# Fitting a nanobody to a Fictibacillus DmmA-like domain

A binder at this site faces a mixed chemical problem: it must satisfy the backbone hydrogen-bonding groups of an exposed strand while covering greasy side chains bordered by charged ones. The target is a dimethylamine monooxygenase subunit DmmA-like C-terminal domain-containing protein from Fictibacillus, possibly just one domain of it, and the binder is a nanobody. All structures and binding effects here are inferred by computation, not observed.

Target sequence: MKKVRKYIIIADEKGLELLRPLFRHSMTVEMLSFNEELADQLARQKIGTYLYAALPWQQLAQVRKWAEDAGFSDEEAEYMGYGEKEQHVYCCRCHAVGKDTVKCGECGLLLELSDHYSSLHDAYLAYPVL

Starting nanobody: QVQLVESGGGLVQAGGSLRLACIASGRTDSLINMAWFRQAPGKEREFVAAIRLSDGSTYYGESVKGRFTISRDNAKNTVYLQMNRLKPEDTAVYFCAASNIKIIIPSSILLYEFWGQGTQVTVSS

Co-folded model of the target and the binder:
């Protein structure tokens, strides 16, 4: 396992509460802000840098994209989202989870979205329209 | 598991001096960074100074550089802030903060886990 020289933290106050249990004594830490300069700041990071990011889901998705573009692998970063997620639908026919509320992307059936949310699938249940 | 207690605050005339102390107790041997922050009424908490306990490196906010000096005792459980040439804008509650991680940018306030309750410094004109 490679030695981590520096940890980059990208978090708001709530996100930092989620990350704090992961901190270990003697970690070397630099905190960066979610702003217009972040993509460039990530691109300038050297080998041996580990990333922790904890933000609302929409902001986190952007940070993940920038970190991946900067060359951070899955083994060099951890992402923790919170708050409301993008709404997803669960196709009750084929059990796929997708974003399209009208048509299942997996089986192609037309869907009727219900008002029932499934915590198991993190999605609203949708039933085929025959 | 670390407690910080500040002392030395008070009322002083502009141009005067004060020395604040922050005494750490508990598991102090794990502390790496100690710092002073301040908060004036209606303003956000502002970085004042920090010291890295391992090597004694010091860092200062731009508004206090040259006037304030942070230092530590030999046991590294007490940190001092010598405040010289005080100005009315230095009026604030001064908080001691500490961390057991190495903070590259000492003004990163959210990275300090341990905090004192603060001591009032009032500089009259």
């Amino acid at each position: 396992m490679k030695k981590v020289r520096k940890y980059i933290i990208i978090a708001d106050e709530k996100g930092l509460e989620l990350l704090r249990p992961l901190f270990r004594h003697s970690m070397t830490v630099e905190m960066l802000s979610f702003n217009e300069e972040l993509a460039d700041q990530l691109a300038r990071q050297k080998i041996g840098t580990y990333l922790y990011a904890a933000l609302p889901w929409q902001q986190l998705a952007q940070v993940r994209k920038w970190a991946e573009d900067a060359g951070f692998s899955d083994e060099e970063a951890e992402y923790m989202g919170y708050g409301e997620k993008e709404q997803h639908v669960y196709c009750c026919r084929c059990h796929a989870v997708g974003k399209d509320t009208v048509k299942c992307g997996e089986c192609g059936l037309l869907l009727e979205l219900s008002d029932h949310y499934s915590s198991l699938h993190d999605a609203y249940l949708a039933y085929p329209v025959l | 598991q670390v407690q910080l207690v500040e002392s030395g605050g008070g009322l002083v005339q502009a141009g005067g001096s004060l020395r604040l102390a922050c005494i750490a107790s508990g598991r102090t041997d794990s502390l790496i960074n100690m710092a002073w922050f301040r908060q004036a009424p209606g303003k956000e908490r502002e970085f004042v100074a920090a010291i890295r306990l391992s090597d004694g490196s010091t860092y200062y906010g731009e508004s206090v550089k040259g006037r304030f000096t942070i230092s530590r005792d030999n046991a590294k459980n007490t940190v001092y802030l010598q405040m010289n040439r005080l100005k009315p804008e230095d009026t604030a509650v001064y908080f001691c903060a500490a961390s057991n991680i190495k903070i590259i940018i000492p003004s990163s306030i959210l990275l300090y886990e341990f905090w004192g309750q603060g001591t009032q410094v009032t500089v009259s004109s």

Numbering runs sequentially along each chain, without an antibody numbering scheme. The nanobody's CDR3 pairs with the target's backbone at M27 and V29 and reaches a hydrophobic patch formed by target L16, F23, V29 and M31. CDR1 sits by target H25 and S26. Each round mutates the best nanobody so far, called the reference, and is compared with it.

## Round 1: S30R, I32A and E113Q

Together, S30R, I32A and E113Q are expected to leave affinity about the same. In CDR1, R30 rests against target H25 in place of a backbone hydrogen bond, and the shorter A32 lets go of target S26. In CDR3, Q113 loses the glutamate's contact with target R20. Nanobody N100 gains packing on H25 but loses its backbone bond to S26, while nanobody I101 leaves target M27. These contacts may be dispensable, or the changes may offset each other. The reference stays.

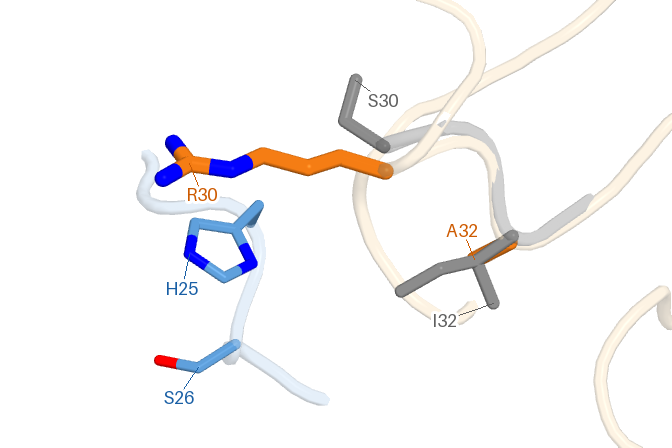
S30R and I32A beside target H25 and S26, with old side chains in gray, new ones in orange and target residues in blue. Only one of the repeated predictions is pictured each time, with dashes for its possible hydrogen bonds; the text follows the consensus of the predictions, so the two can differ.

## Round 2: S108Y

S108Y is expected to reduce affinity sharply. The CDR3 serine only grazes target M31, and with tyrosine there the complex cannot be modelled reliably. The ring is probably too bulky for the space, and the mutation is dropped.

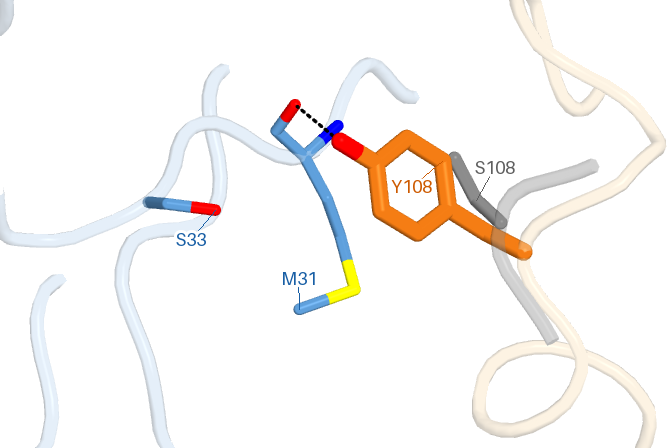
S108Y near target M31 and S33.

## Round 3: I105M, S108Q and Y112G

The CDR3 combination I105M, S108Q and Y112G is expected to reduce affinity greatly. In the reference, I105 leans on target E30, S108 skims target M31 and Y112 makes no lasting target contact. The variant has no trustworthy placement. Longer side chains may fit poorly, or glycine may loosen the loop, but the effects cannot be separated. None is kept.

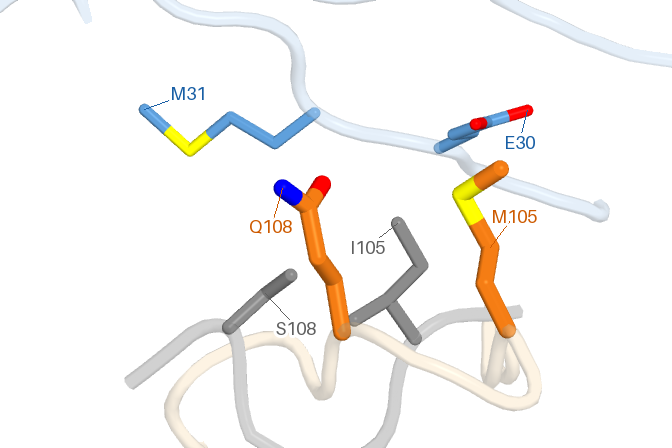
I105M and S108Q by target E30 and M31, with the variant overlaid on the reference pose.

## Round 4: I101V

With I101V, no appreciable change in affinity is expected. Valine, one carbon shorter, still covers target F23 and V29 but no longer reaches M27, and nanobody L110 slips off target L16. A smaller hydrophobic residue seems sufficient at this CDR3 position, though the reference retains isoleucine.

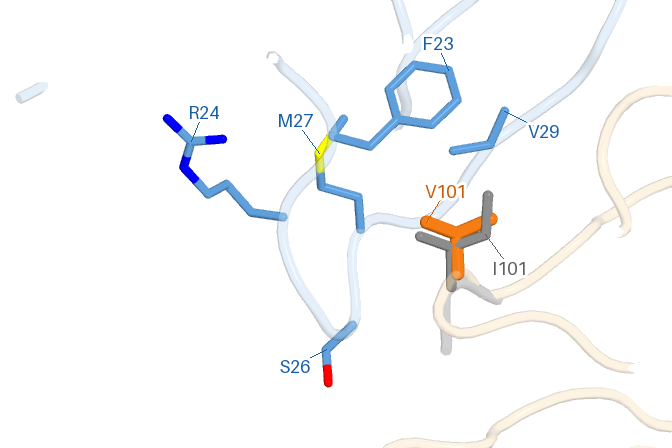
I101V among target F23, M27 and V29.

## Round 5: I104F, L110Y and L111I

A large reduction in affinity is expected from I104F, L110Y and L111I together. All three replace CDR3 interface residues: I104 pairs with the target strand at V29, while L110 and L111 cover the patch around target L16 and M31. No dependable complex emerges. Added rings and altered branching could each disturb the fit, so no single mutation takes the blame, and the set is discarded.

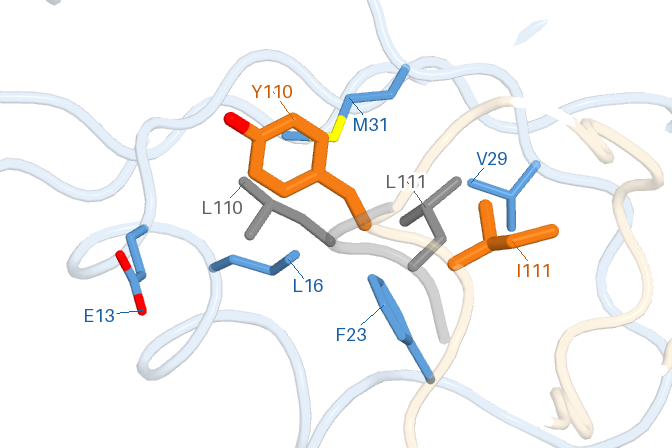
L110Y and L111I near target L16, F23, V29 and M31, superimposed on the reference pose.

## Round 6: L111W

On its own, L111W is expected to reduce affinity severely. Leucine nestles among target L16, F23, V29 and M31, whereas the tryptophan variant finds no convincing position. Both residues are hydrophobic, which suggests that the indole is simply too large. Leucine remains.

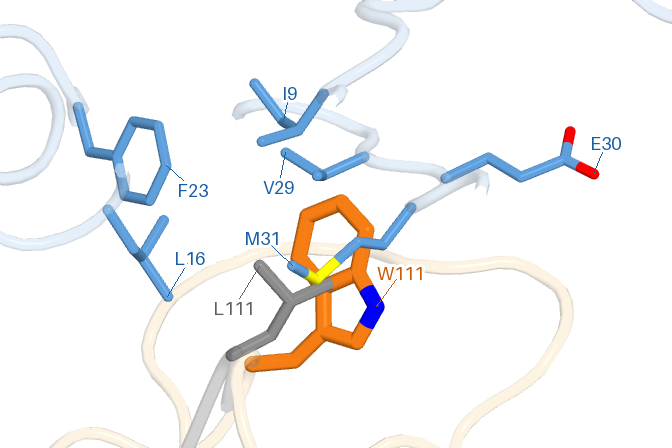
L111W against target L16, F23, V29 and M31, overlaid on the reference pose.

## Round 7: I104V

I104V is expected to enhance affinity. Valine keeps the backbone hydrogen bond to target V29 and the packing on V29 and E30, while giving up isoleucine's contacts with target K6 and T28. Lost contacts do not explain a gain, but a compact, beta-branched residue suits strand pairing and may settle more easily here. This variant becomes the reference.

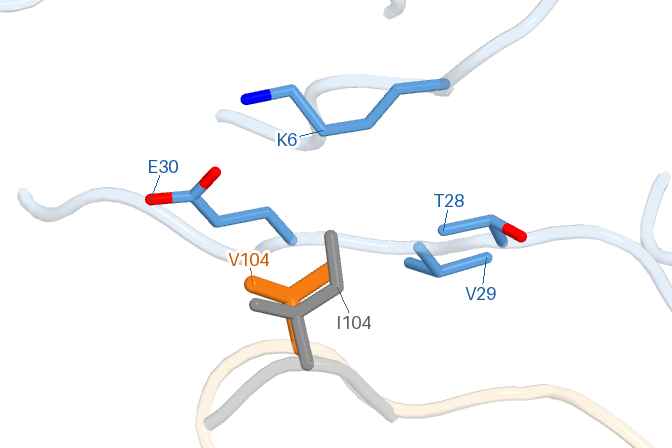
I104V alongside target K6, T28, V29 and E30.

## Round 8: E113Q

Affinity is expected to hold roughly steady with E113Q alone. In the current reference the glutamate only brushes target R20, and glutamine makes no persistent contact. Opposite charges can attract, but this pair apparently contributes little. The reference keeps E113.

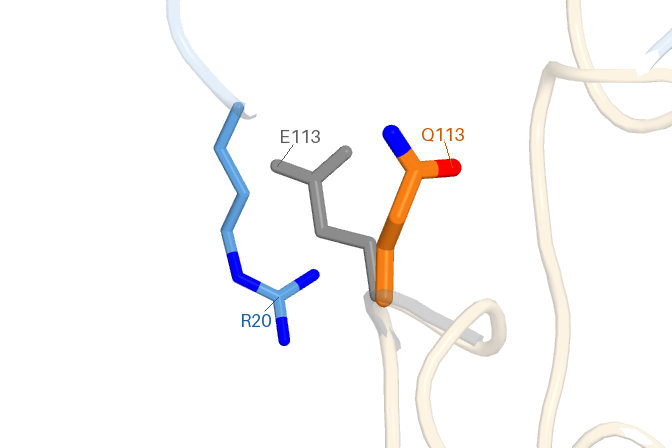
E113Q near target R20.

## Round 9: V104N

V104N is expected to reduce affinity steeply. Valine pairs with target V29 and lies against V29 and E30, but the asparagine variant cannot be placed with confidence. Asparagine is polar and less inclined to form strands, so it plausibly undermines both packing and pairing. Valine stays.

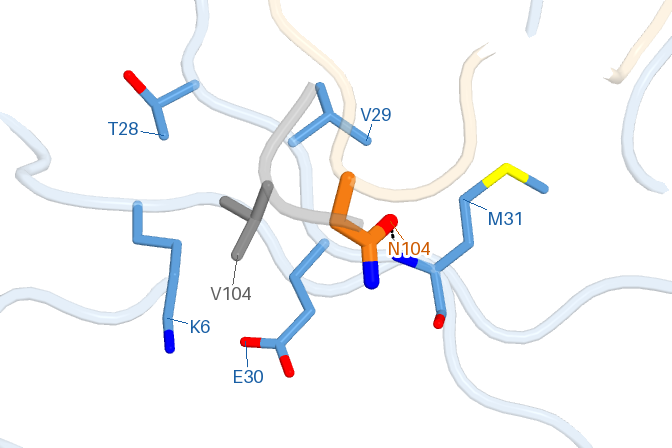
V104N beside the target strand from T28 to M31.

## Round 10: L110I

For L110I, the expectation is a large reduction in affinity. Leucine touches target E13, L16 and M31, and its backbone hydrogen-bonds to target R20. Its isomer yields no reliable arrangement. Branching closer to the backbone may distort the loop or shorten the side chain's reach, so the mutation is set aside.

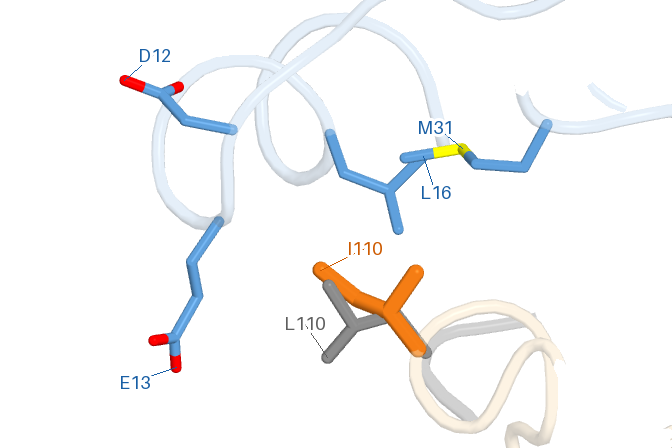
L110I near target D12, E13, L16 and M31.

## Round 11: L110H

L110H is expected to reduce affinity. Histidine preserves the backbone bond to target R20 and the packing on L16 and M31, but loses E13. A flat, polar ring is probably a poorer match for this largely greasy surface. The reference is unchanged.

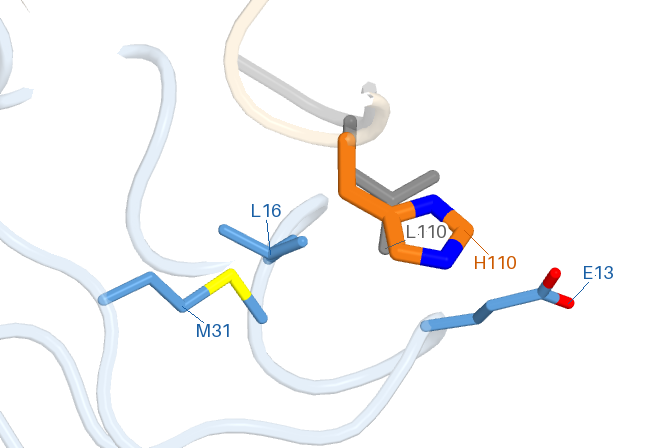
L110H facing target E13, L16 and M31.

## Round 12: S108T

Enhanced affinity is expected from S108T. Where serine hardly reaches target M31, threonine packs against it. The added methyl group seems to fill a small gap, one that tyrosine would overfill. T108 joins V104 in the new reference.

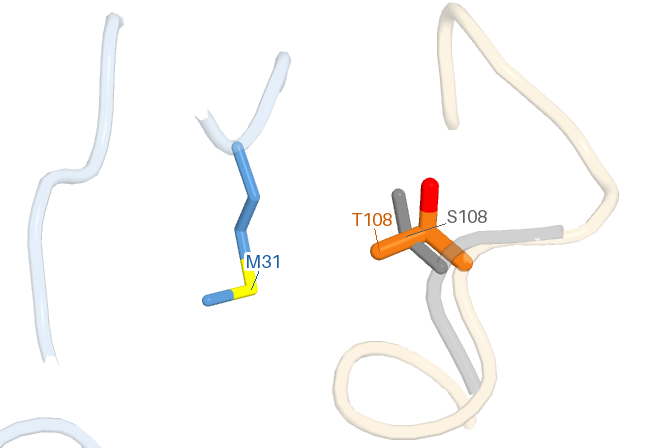
S108T next to target M31.

## Round 13: V104T

V104T is expected to reduce affinity. Threonine retains the backbone pairing with target V29 and the contact with E30, and its hydroxyl adds a hydrogen bond to the V29 backbone. However, the packing on V29 disappears. Since threonine and valine have similar shapes, the nonpolar contact appears to be worth more than the new bond. V104 is retained.

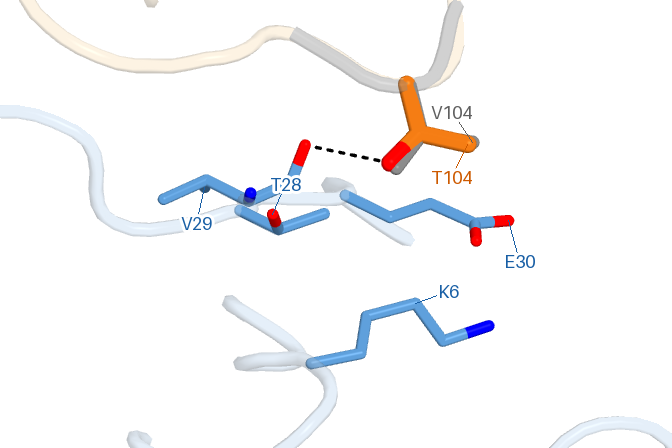
V104T with target K6, T28, V29 and E30.

## Round 14: I101P

A major reduction in affinity is expected with I101P. Isoleucine covers target F23, M27 and V29, while proline leaves the binding geometry uncertain. Its ring restricts the backbone, which may disrupt the neighboring bonds from nanobody N100 and K102 to the target. The mutation is not adopted.

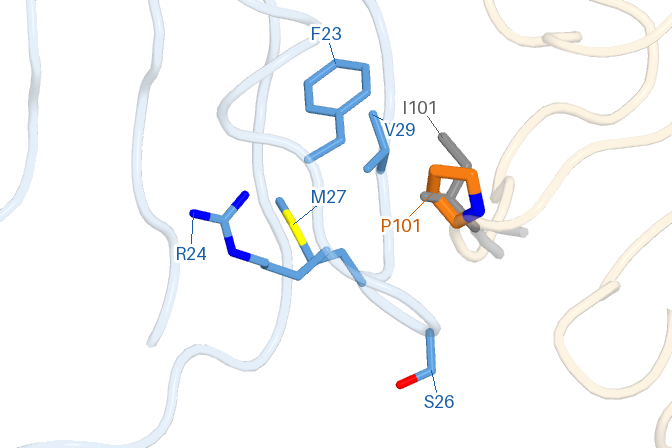
I101P near target F23, M27 and V29, laid over the reference pose.

## Round 15: I32A, I101V and L110M

In combination, I32A, I101V and L110M are expected to enhance affinity. A32 contacts target H25 instead of S26, and V101 holds target F23 and V29 while releasing M27. M110 keeps leucine's contacts and extends to target D12. Elsewhere, nanobody N100 trades its backbone pairing with S26 for one with H25, and nanobody S30 loses its bond to H25. Nanobody V104 now touches target K6, and nanobody E113 meets target R20.

Methionine's flexible reach is a plausible contributor, given that I101V alone made little difference earlier. However, L110M is never tested alone, so the credit belongs to the set. All three enter the reference.

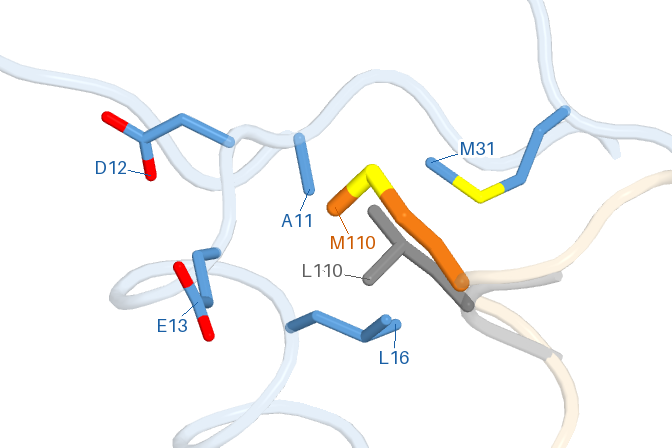
L110M among target A11, D12, E13, L16 and M31.

## Round 16: M110F

M110F is expected to reduce affinity substantially. Phenylalanine keeps the backbone bond to target R20 and the packing on M31, but loses D12, E13 and L16. A rigid ring apparently cannot follow the surface as methionine does, so M110 stays.

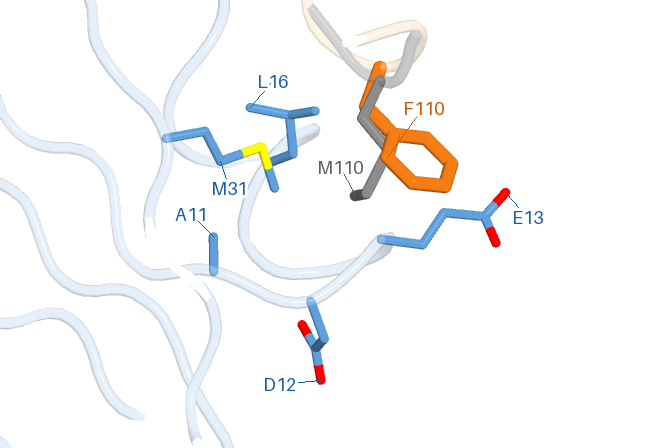
M110F near target D12, E13, L16 and M31.

## Round 17: V101D

With V101D, affinity is expected to be greatly reduced. Valine sits on target F23 and V29, and the aspartate variant gives no credible complex. Burying a charge against these nonpolar residues would likely cost hydration with little in return. Valine is kept.

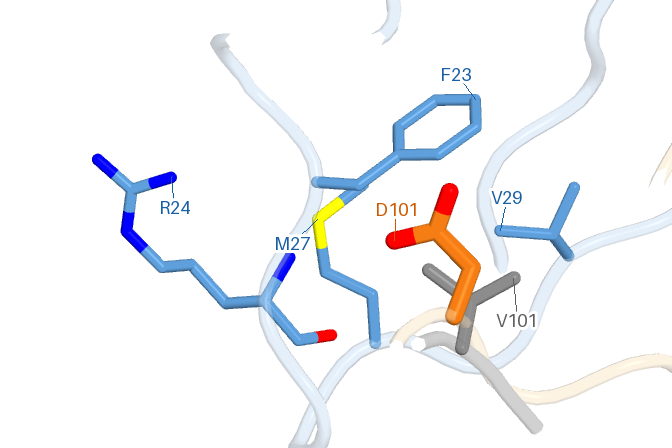
V101D by target F23, M27 and V29, superimposed on the reference pose.

## The resulting nanobody

The best design comes from round 15 and carries I32A, I101V, I104V, S108T and L110M. Its interface is modelled with confidence, and it is expected to have much higher affinity than the starting nanobody.

Final sequence: QVQLVESGGGLVQAGGSLRLACIASGRTDSLANMAWFRQAPGKEREFVAAIRLSDGSTYYGESVKGRFTISRDNAKNTVYLQMNRLKPEDTAVYFCAASNVKIVIPSTIMLYEFWGQGTQVTVSS

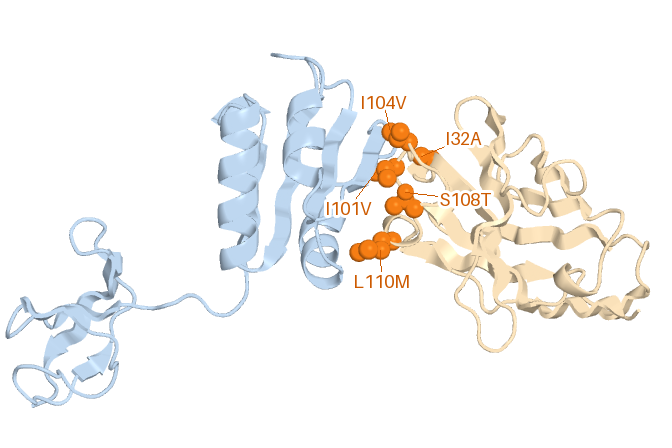
The final complex, with the target in pale blue, the nanobody in pale orange and side chains that differ from the start as orange spheres.

## What this target wants from a binder

The predictions favor a CDR3 that pairs with the target's backbone, through N100 to H25, K102 to M27 and V29, and V104 to V29. Along this stretch, they favor compact hydrophobic side chains: valine or isoleucine at binder position 101 and valine at 104. Proline or aspartate at 101 and polar residues at 104 are disfavored, even when a new hydrogen bond forms.

Over the target's hydrophobic patch, shape appears as important as greasiness. The predictions favor threonine at binder position 108, leucine at 111, and methionine or leucine at 110, whose backbone also bonds to target R20. They argue against large aromatic rings at all three positions, and against histidine or isoleucine at 110. CDR1 and the charge at 113 seem more forgiving, with most of the interface carried by backbone pairing and closely fitted nonpolar groups.